# Editing an antibody Fv against a helical protein from Arcicella

## The starting design

The starting design is an antibody Fv whose heavy and light chains both sit on a mostly helical surface. The target is an Arcicella sequence annotated as a Staphylococcal protein, and may be a single domain of it.

Target sequence: METSMSNTRIFFLVQQYHEMMSDNMQYIQEGIILLKQHFIQGTKTEELEKIEDELSSLHEQHTQNIYTCLQIKQAYLTDNKIIMNQLNQIFCMIECSIFRAECDFRRLIKRISE

Starting design: VH: EVQLVESGGGLIQPGGSLRLSCVVSGFIITERSMSWIRQAPGKGLEWVSVIGSEGETHYADSVKGRFTISRDSSQNTLYLQMNSLRAEDTAVYYCARGAVLFSAWGQGTLVTVSS VL: DIQMTQSPSPLSASVGDRVTITCQASQDISYYLNWYQQKPGKAPKLLIHDATFLQAGVPSRFSGSGSGTDFTFTISSLQPEDIATYYCQQYYSDSTTFGGGTKVEIK

Backbone model:
Amino acid sequence: METSMSNTRIFFLVQQYHEMMSDNMQYIQEGIILLKQHFIQGTKTEELEKIEDELSSLHEQHTQNIYTCLQIKQAYLTDNKIIMNQLNQIFCMIECSIFRAECDFRRLIKRISE
Amino acid sequence: EVQLVESGGGLIQPGGSLRLSCVVSGFIITERSMSWIRQAPGKGLEWVSVIGSEGETHYADSVKGRFTISRDSSQNTLYLQMNSLRAEDTAVYYCARGAVLFSAWGQGTLVTVSS
Amino acid sequence: DIQMTQSPSPLSASVGDRVTITCQASQDISYYLNWYQQKPGKAPKLLIHDATFLQAGVPSRFSGSGSGTDFTFTISSLQPEDIATYYCQQYYSDSTTFGGGTKVEIK
Repeated sequence: METSMSNTRIFFLVQQYHEMMSDNMQYIQEGIILLKQHFIQGTKTEELEKIEDELSSLHEQHTQNIYTCLQIKQAYLTDNKIIMNQLNQIFCMIECSIFRAECDFRRLIKRISE
Repeated sequence: EVQLVESGGGLIQPGGSLRLSCVVSGFIITERSMSWIRQAPGKGLEWVSVIGSEGETHYADSVKGRFTISRDSSQNTLYLQMNSLRAEDTAVYYCARGAVLFSAWGQGTLVTVSS
Repeated sequence: DIQMTQSPSPLSASVGDRVTITCQASQDISYYLNWYQQKPGKAPKLLIHDATFLQAGVPSRFSGSGSGTDFTFTISSLQPEDIATYYCQQYYSDSTTFGGGTKVEIK
């Protein structure tokens, strides 16, 4: 039988995930700013354009994850019974999205540092 | 740079009270979940308490009802109020950033509960 | 409470050896497991989160694997600076718990 996490544990995990996505978002936004400055200075390569596309994709991905985390936190704090009754299923979905975003972020950071 | 500095440890008799402080820098304390973890001399790690970024608290069964975690955003400081202290509460107390992933730790403050 | 059992403890190995530490949970905890390093006189340091994800700045000789109840932490080539006690931590339950620790020594 599959055991499920308590709503309290999920709430603290969602807070942790929100913090992680926000940290990554800060880094993503700084990267976008740096690329814009670089393009103004006239160095625009296919590789840098690919990095810009990847940063934009990460930005959208992290924005969606942050929004979902905030919705879950609000539902928990207001004791929304409908959402709380489905919380384990909702959490599985956001957790998969969070792990994908984290993997994509780490892959890009490694590529940039090389 | 992230820094966490604990203070307030010392020697206290059983039944006494003590308040630990953890001054943080490099982040705003109300934007993060914060935890206390303790380590008895020569022993392993034991989680004590957490306060979430939204202010919700949770405690280990061994300290529930005796310890209170809190924070003061104006001083960027985490607190642990420890009441009805027992010999088994003797430990180095660490503050840490995180609810489930303890990514940054202070160096700890020693609490000794002894007659 | 979910009990976390670490083995071996203690562990002696030579520089350059592959070191393997295991952590067993008393129930299925999926991948909700972290690994920490604590050097003598110092606070713990998070090395690996969610069973397999290496923290930024942690050397690539460190790795983690496993899911469910059985987890493995590996140092591919032991270095002198890796002398420490290593702890696993489950965070599946409301009260997170740590393993008893594995002290790694150079023989």

All structures and outcomes are computed rather than measured, with each effect resting on a model's assessment of the predicted interface. Residues are numbered sequentially along each chain, not by an antibody scheme, and binder residues are labelled heavy or light.

The heavy chain covers target Phe11, Phe12, Leu13, Gln15 and Gln16. Salt bridges join heavy Arg32 to target Asp23 and heavy Glu54 to target Lys73. The light chain meets target Met5, Ser6 and Arg9, and follows the helical surface from target Glu95 to Arg106. Each variant is built on and compared with the reference, the best design so far.

## Heavy Ala99Asn + light Tyr91Asp

After heavy Ala99Asn + light Tyr91Asp, the predicted affinity for the target is lower. Heavy Asn99 keeps the alanine's contacts and adds a hydrogen bond to the backbone of target Phe12. Light Asp91 trades packing against target Leu13 for a backbone hydrogen bond to target Arg9. Heavy Ser53 and Val100 lose backbone hydrogen bonds to the target. The new polar groups may not repay the cost of shedding water, and neither edit is kept.

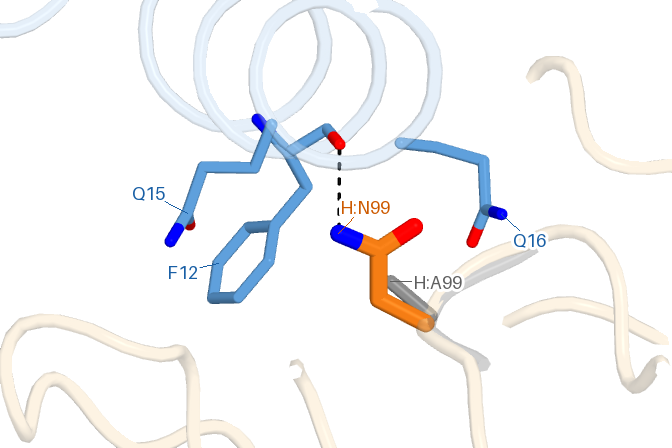
Heavy Ala99Asn is shown with the old side chain in gray, the new one in orange and target Phe12, Gln15 and Gln16 in blue. In every panel, a dashed line is a polar contact in that particular model; the text goes by what most predictions agree on, which may be fewer bonds.

## Heavy Ala99Pro + light Tyr31Phe

If heavy Ala99Pro + light Tyr31Phe is introduced, binding is predicted to improve. Heavy Pro99 still rests on target Phe12, and packs against target Gln16 where alanine made a backbone hydrogen bond. Light Phe31 gives up the hydrogen bond to target Glu95 but stays against it and target Phe99. Proline may stiffen CDR-H3 in a suitable shape, although the effects of the two edits cannot be separated. Both enter the reference.

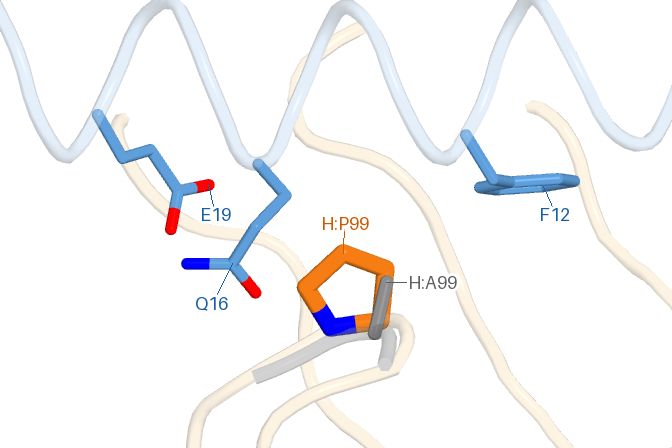
Heavy Ala99Pro is shown with target Phe12, Gln16 and Glu19.

## Light Tyr91Ala

Light Tyr91Ala probably improves binding, according to the prediction. The tyrosine lies against target Leu13, whereas alanine only grazes target Met5, Arg9 and Leu13. The contacts do not explain the gain, though removing the ring may relieve crowding. The edit is carried forward.

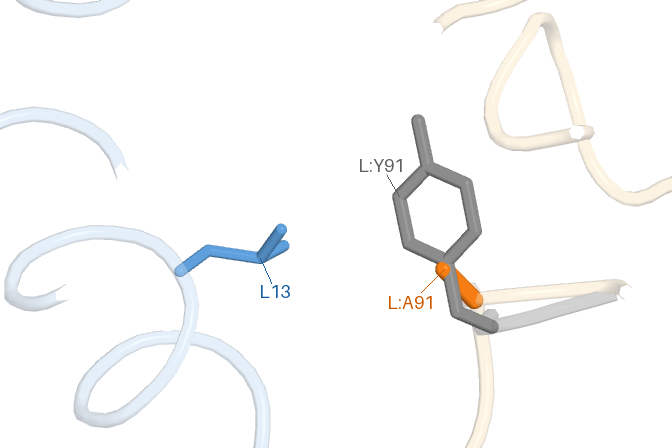
Light Tyr91Ala is shown beside target Leu13.

## Heavy Glu56Leu + heavy Leu101Phe

The heavy Glu56Leu + heavy Leu101Phe variant shows better predicted binding. Heavy Leu56 retains contact with target Phe11 and Phe12 and also reaches target Tyr76, an aromatic patch that plausibly suits a hydrocarbon better than a carboxylate. Heavy Phe101 engages target Gln16 as the leucine does. Elsewhere, heavy Val100 regains its backbone hydrogen bond to target Gln16, and light Asp50 forms a hydrogen bond with target Tyr17. Neither edit can be credited alone, and the pair joins the reference.

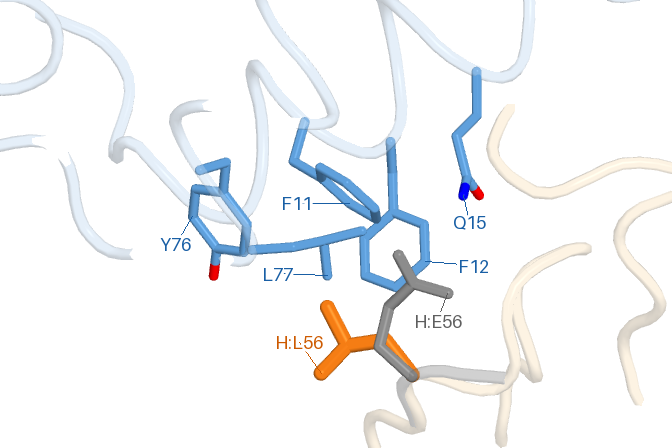
Heavy Glu56Leu is shown among target Phe11, Phe12, Gln15, Tyr76 and Leu77.

## Heavy Glu54Arg + light Asp94Thr

With heavy Glu54Arg + light Asp94Thr in place, modelled binding is far weaker than for the reference. Heavy Glu54 normally pairs with target Lys73, and light Asp94 hydrogen-bonds to target Ser6 and Arg9. The variant cannot be placed reliably, so its contacts are unknown. Removing both acids from basic surroundings, and putting arginine near a lysine, is a plausible cause. The edits are discarded.

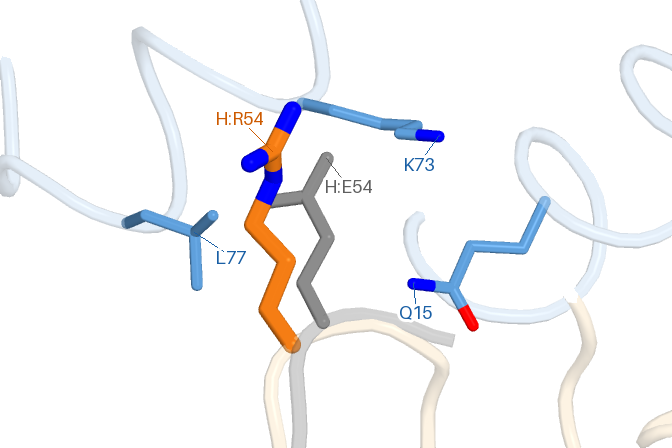
Heavy Glu54Arg is overlaid on the reference pose with target Gln15, Lys73 and Leu77.

## Heavy Pro99Asn + light Tyr32Asp

Following heavy Pro99Asn + light Tyr32Asp, the Fv is expected to bind much more weakly. In the reference, heavy Pro99 fits against target Phe12, Gln15 and Gln16, while light Tyr32 covers target Met5 and Leu13 and hydrogen-bonds to target Glu95. No dependable arrangement emerges for the variant, but aspartate would presumably forfeit the ring's packing and repel the glutamate. The reference stands.

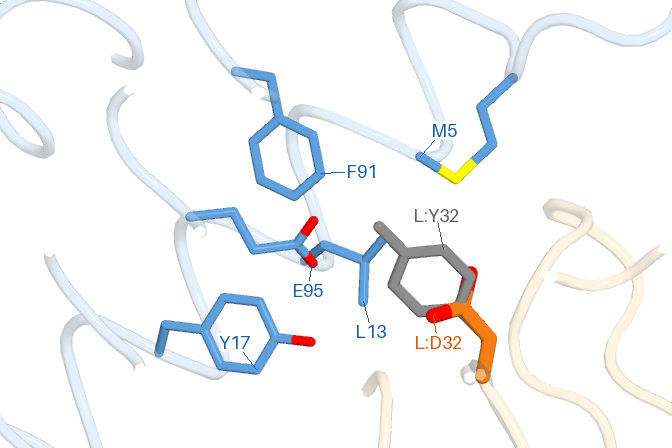
Light Tyr32Asp is overlaid on the reference pose with target Met5, Leu13, Tyr17, Phe91 and Glu95.

## Light Tyr92Leu

After light Tyr92Leu, the computed affinity is about the same. Leucine preserves packing against target Met5 but loses the hydrogen bond to the backbone of target Thr3, which suggests that this bond adds little. The tyrosine stays.

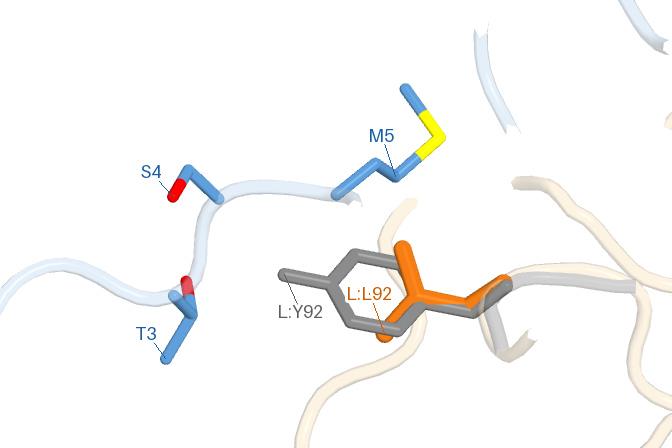
Light Tyr92Leu is shown with target Thr3, Ser4 and Met5.

## Heavy Val50Tyr

If heavy Val50Tyr is introduced, the prediction is a large impairment of binding. Both side chains touch target Phe12, but the surroundings change. Heavy Glu54 parts from target Leu77, heavy Leu56 from target Tyr76 and light Phe31 from target Glu95. New contacts, including a salt bridge from heavy Arg97 to target Asp23, do not compensate. The larger ring seems to push the Fv out of position, and valine is retained.

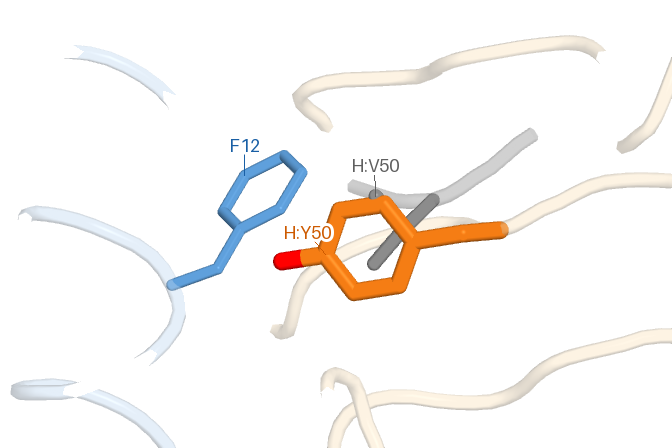
Heavy Val50Tyr is shown beside target Phe12.

## Heavy Ser53Lys + heavy Val100Trp

Heavy Ser53Lys + heavy Val100Trp is predicted to impair binding severely. Heavy Ser53 only brushes target Gln15, Glu19 and Lys73, whereas heavy Val100 nestles among target Phe12, Leu13 and Gln16. The variant's placement is too uncertain to give contacts. Tryptophan may be too large for this central site, though the lysine could also contribute. Neither is adopted.

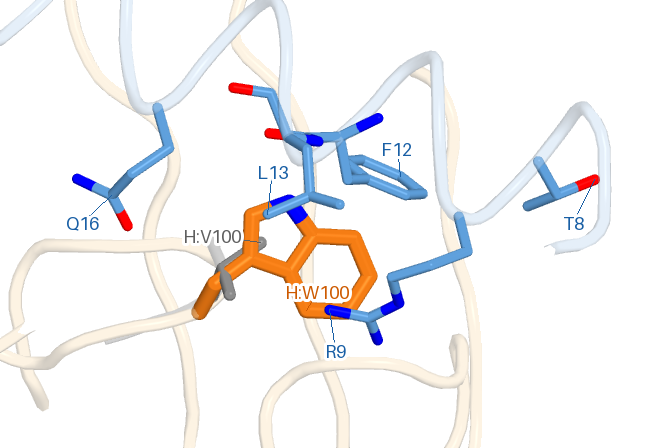
Heavy Val100Trp is overlaid on the reference pose with target Thr8, Arg9, Phe12, Leu13 and Gln16.

## Light Ser93His

The light Ser93His variant shows essentially unchanged binding in the model. Both residues hydrogen-bond to target Arg9 through their backbone, so the side chain probably matters little. An added backbone bond from light Ala91 to the same arginine brings no evident benefit, and serine remains.

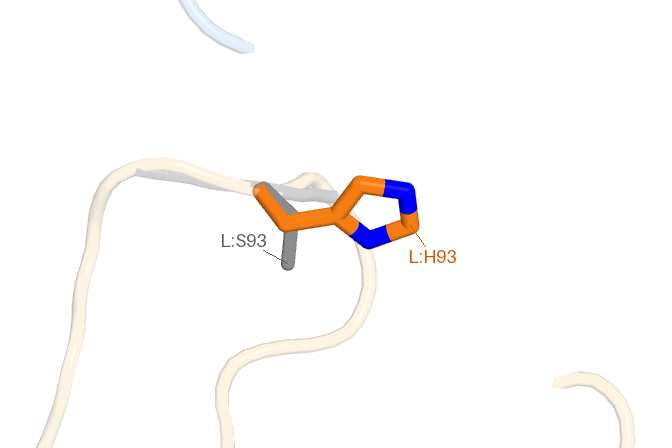
Light Ser93His is shown with no target residue close enough to be drawn.

## Light Phe53Asp + light Leu54Ala

With light Phe53Asp + light Leu54Ala in place, predicted binding is weaker than for the reference. Light Phe53 spans target Phe99, Glu102, Cys103 and Arg106, while aspartate makes only marginal contact with the arginine. Light Asp50 also loses its packing against target Tyr17 and Phe99. Light Ala54 keeps the backbone hydrogen bond to target Arg106, making the missing ring the likelier, though unproven, cause. The pair is dropped.

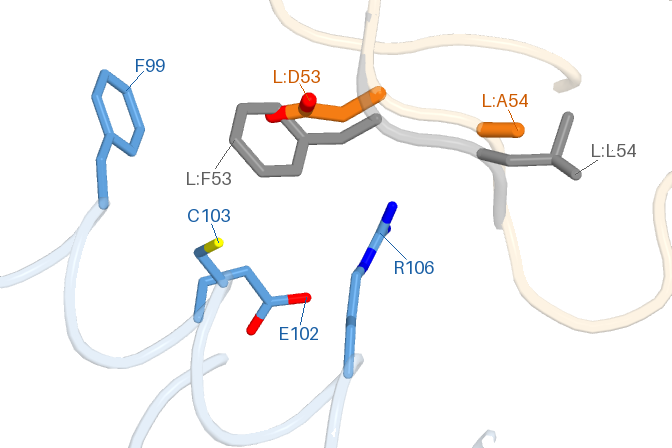
Light Phe53Asp + light Leu54Ala is shown with target Phe99, Glu102, Cys103 and Arg106.

## Heavy Pro99Val + light Tyr92Val

Following heavy Pro99Val + light Tyr92Val, the Fv is predicted to bind more weakly. Heavy Val99 gains backbone hydrogen bonds to target Arg9 and Gln16 but no longer packs against target Gln15, and heavy Val100 loses target Phe12. Light Val92 scarcely reaches target Met5 and lacks the bond to target Thr3. Looser packing at either site may outweigh the new bonds, and the reference is unchanged.

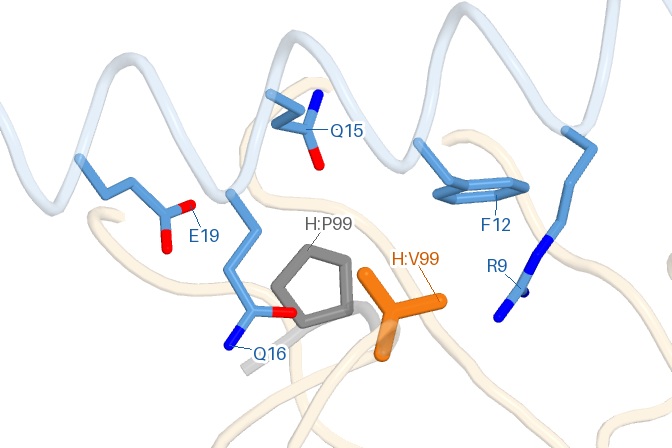
Heavy Pro99Val is shown with target Arg9, Phe12, Gln15, Gln16 and Glu19.

## Heavy Val100Gln + light Asp50Met

After heavy Val100Gln + light Asp50Met, the expected affinity is far lower. Heavy Gln100 holds on to target Leu13 and Gln16 but loses target Phe12. Light Met50 makes no stable contact, whereas the aspartate hydrogen-bonds to target Tyr17 and lies against target Phe99. Either loss could account for the decline, and both edits are set aside.

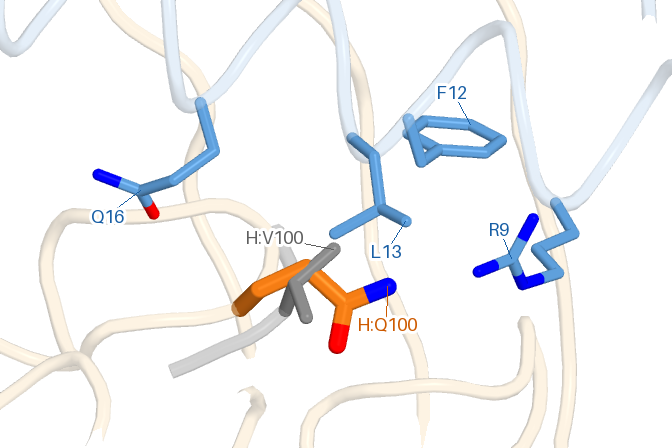
Heavy Val100Gln is shown with target Arg9, Phe12, Leu13 and Gln16.

## Heavy Arg32Glu + light Phe31Val

If heavy Arg32Glu + light Phe31Val is introduced, computed binding is greatly impaired. Heavy Glu32 replaces the salt bridge to target Asp23 with a negative charge near both that residue and target Glu19. Light Val31 leaves target Glu95 and Phe99 and only skims target Asn88. Repulsion and lost packing probably outweigh the contacts gained elsewhere, so the reference stands.

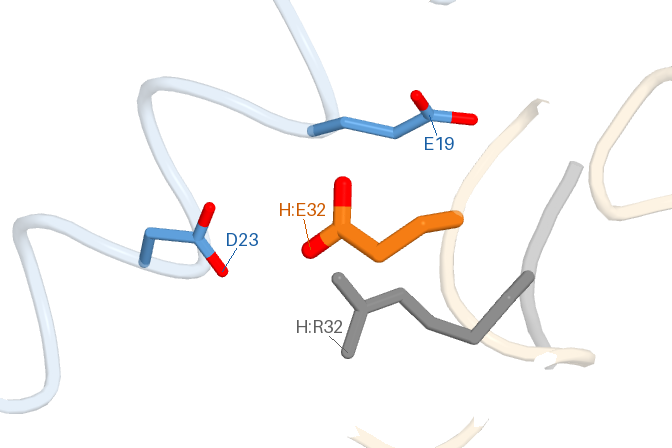
Heavy Arg32Glu is shown with target Glu19 and Asp23.

## Heavy Phe101Tyr + light Tyr92Ile

Heavy Phe101Tyr + light Tyr92Ile is expected to make little difference to binding. Heavy Tyr101 meets target Gln16 as phenylalanine does. Light Ile92, like leucine earlier, loses the bond to target Thr3 but keeps the packing against target Met5, which appears to be sufficient. Neither edit is carried forward.

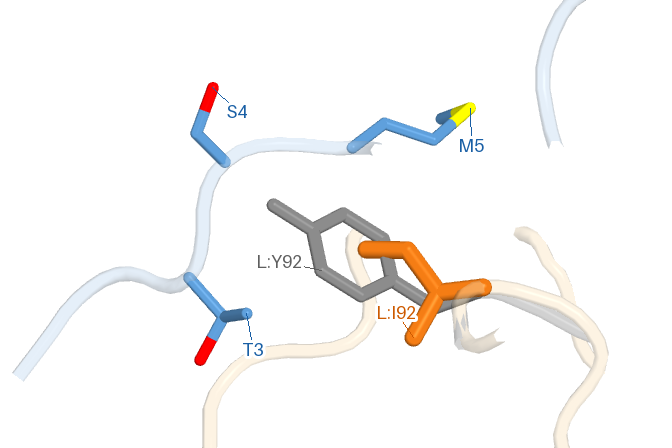
Light Tyr92Ile is shown with target Thr3, Ser4 and Met5.

## The final design

The best design carries heavy Glu56Leu + Ala99Pro + Leu101Phe and light Tyr31Phe + Tyr91Ala. It is predicted to bind far better than the starting design, and its interface is modelled with confidence.

Final design: VH: EVQLVESGGGLIQPGGSLRLSCVVSGFIITERSMSWIRQAPGKGLEWVSVIGSEGLTHYADSVKGRFTISRDSSQNTLYLQMNSLRAEDTAVYYCARGPVFFSAWGQGTLVTVSS VL: DIQMTQSPSPLSASVGDRVTITCQASQDISFYLNWYQQKPGKAPKLLIHDATFLQAGVPSRFSGSGSGTDFTFTISSLQPEDIATYYCQQAYSDSTTFGGGTKVEIK

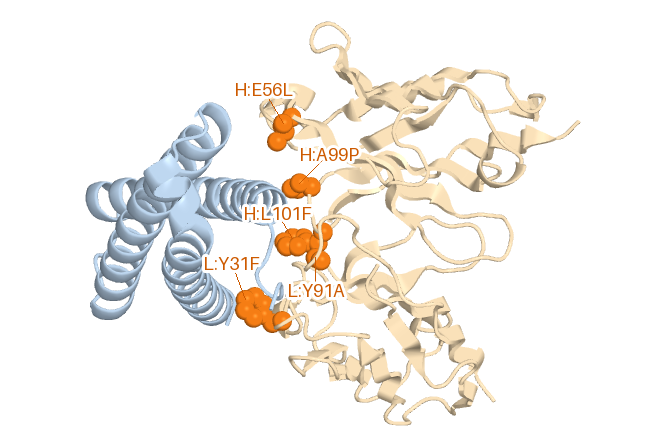
The final complex is shown with the target in pale blue, the binder in pale orange and the side chains that differ from the start as orange spheres.

## What this target wants from a binder

At the centre, around target Phe12, Leu13 and Gln16, the predictions favor compact nonpolar side chains: heavy Val50, Pro99 and Val100, with a small residue at light 91. Further out, they favor heavy Leu56 on the target's aromatic patch and rings at light 31, 32 and 53 along the surface from target Glu95 to Arg106. The preferred polar pairings are heavy Arg32 with target Asp23, heavy Glu54 with target Lys73, light Asp50 with target Tyr17, and light Asp94 with target Ser6 and Arg9. Most of these preferences are inferred from paired edits.

There is some latitude at heavy 101 (phenylalanine or tyrosine), light 93 (serine or histidine) and light 92 (tyrosine, leucine or isoleucine, all reaching target Met5). The predictions argue against bulky rings at heavy 50 or 100, polar replacements in the centre, reversed charges at the salt bridges, and small or acidic residues in place of the rings at light 31, 32 and 53.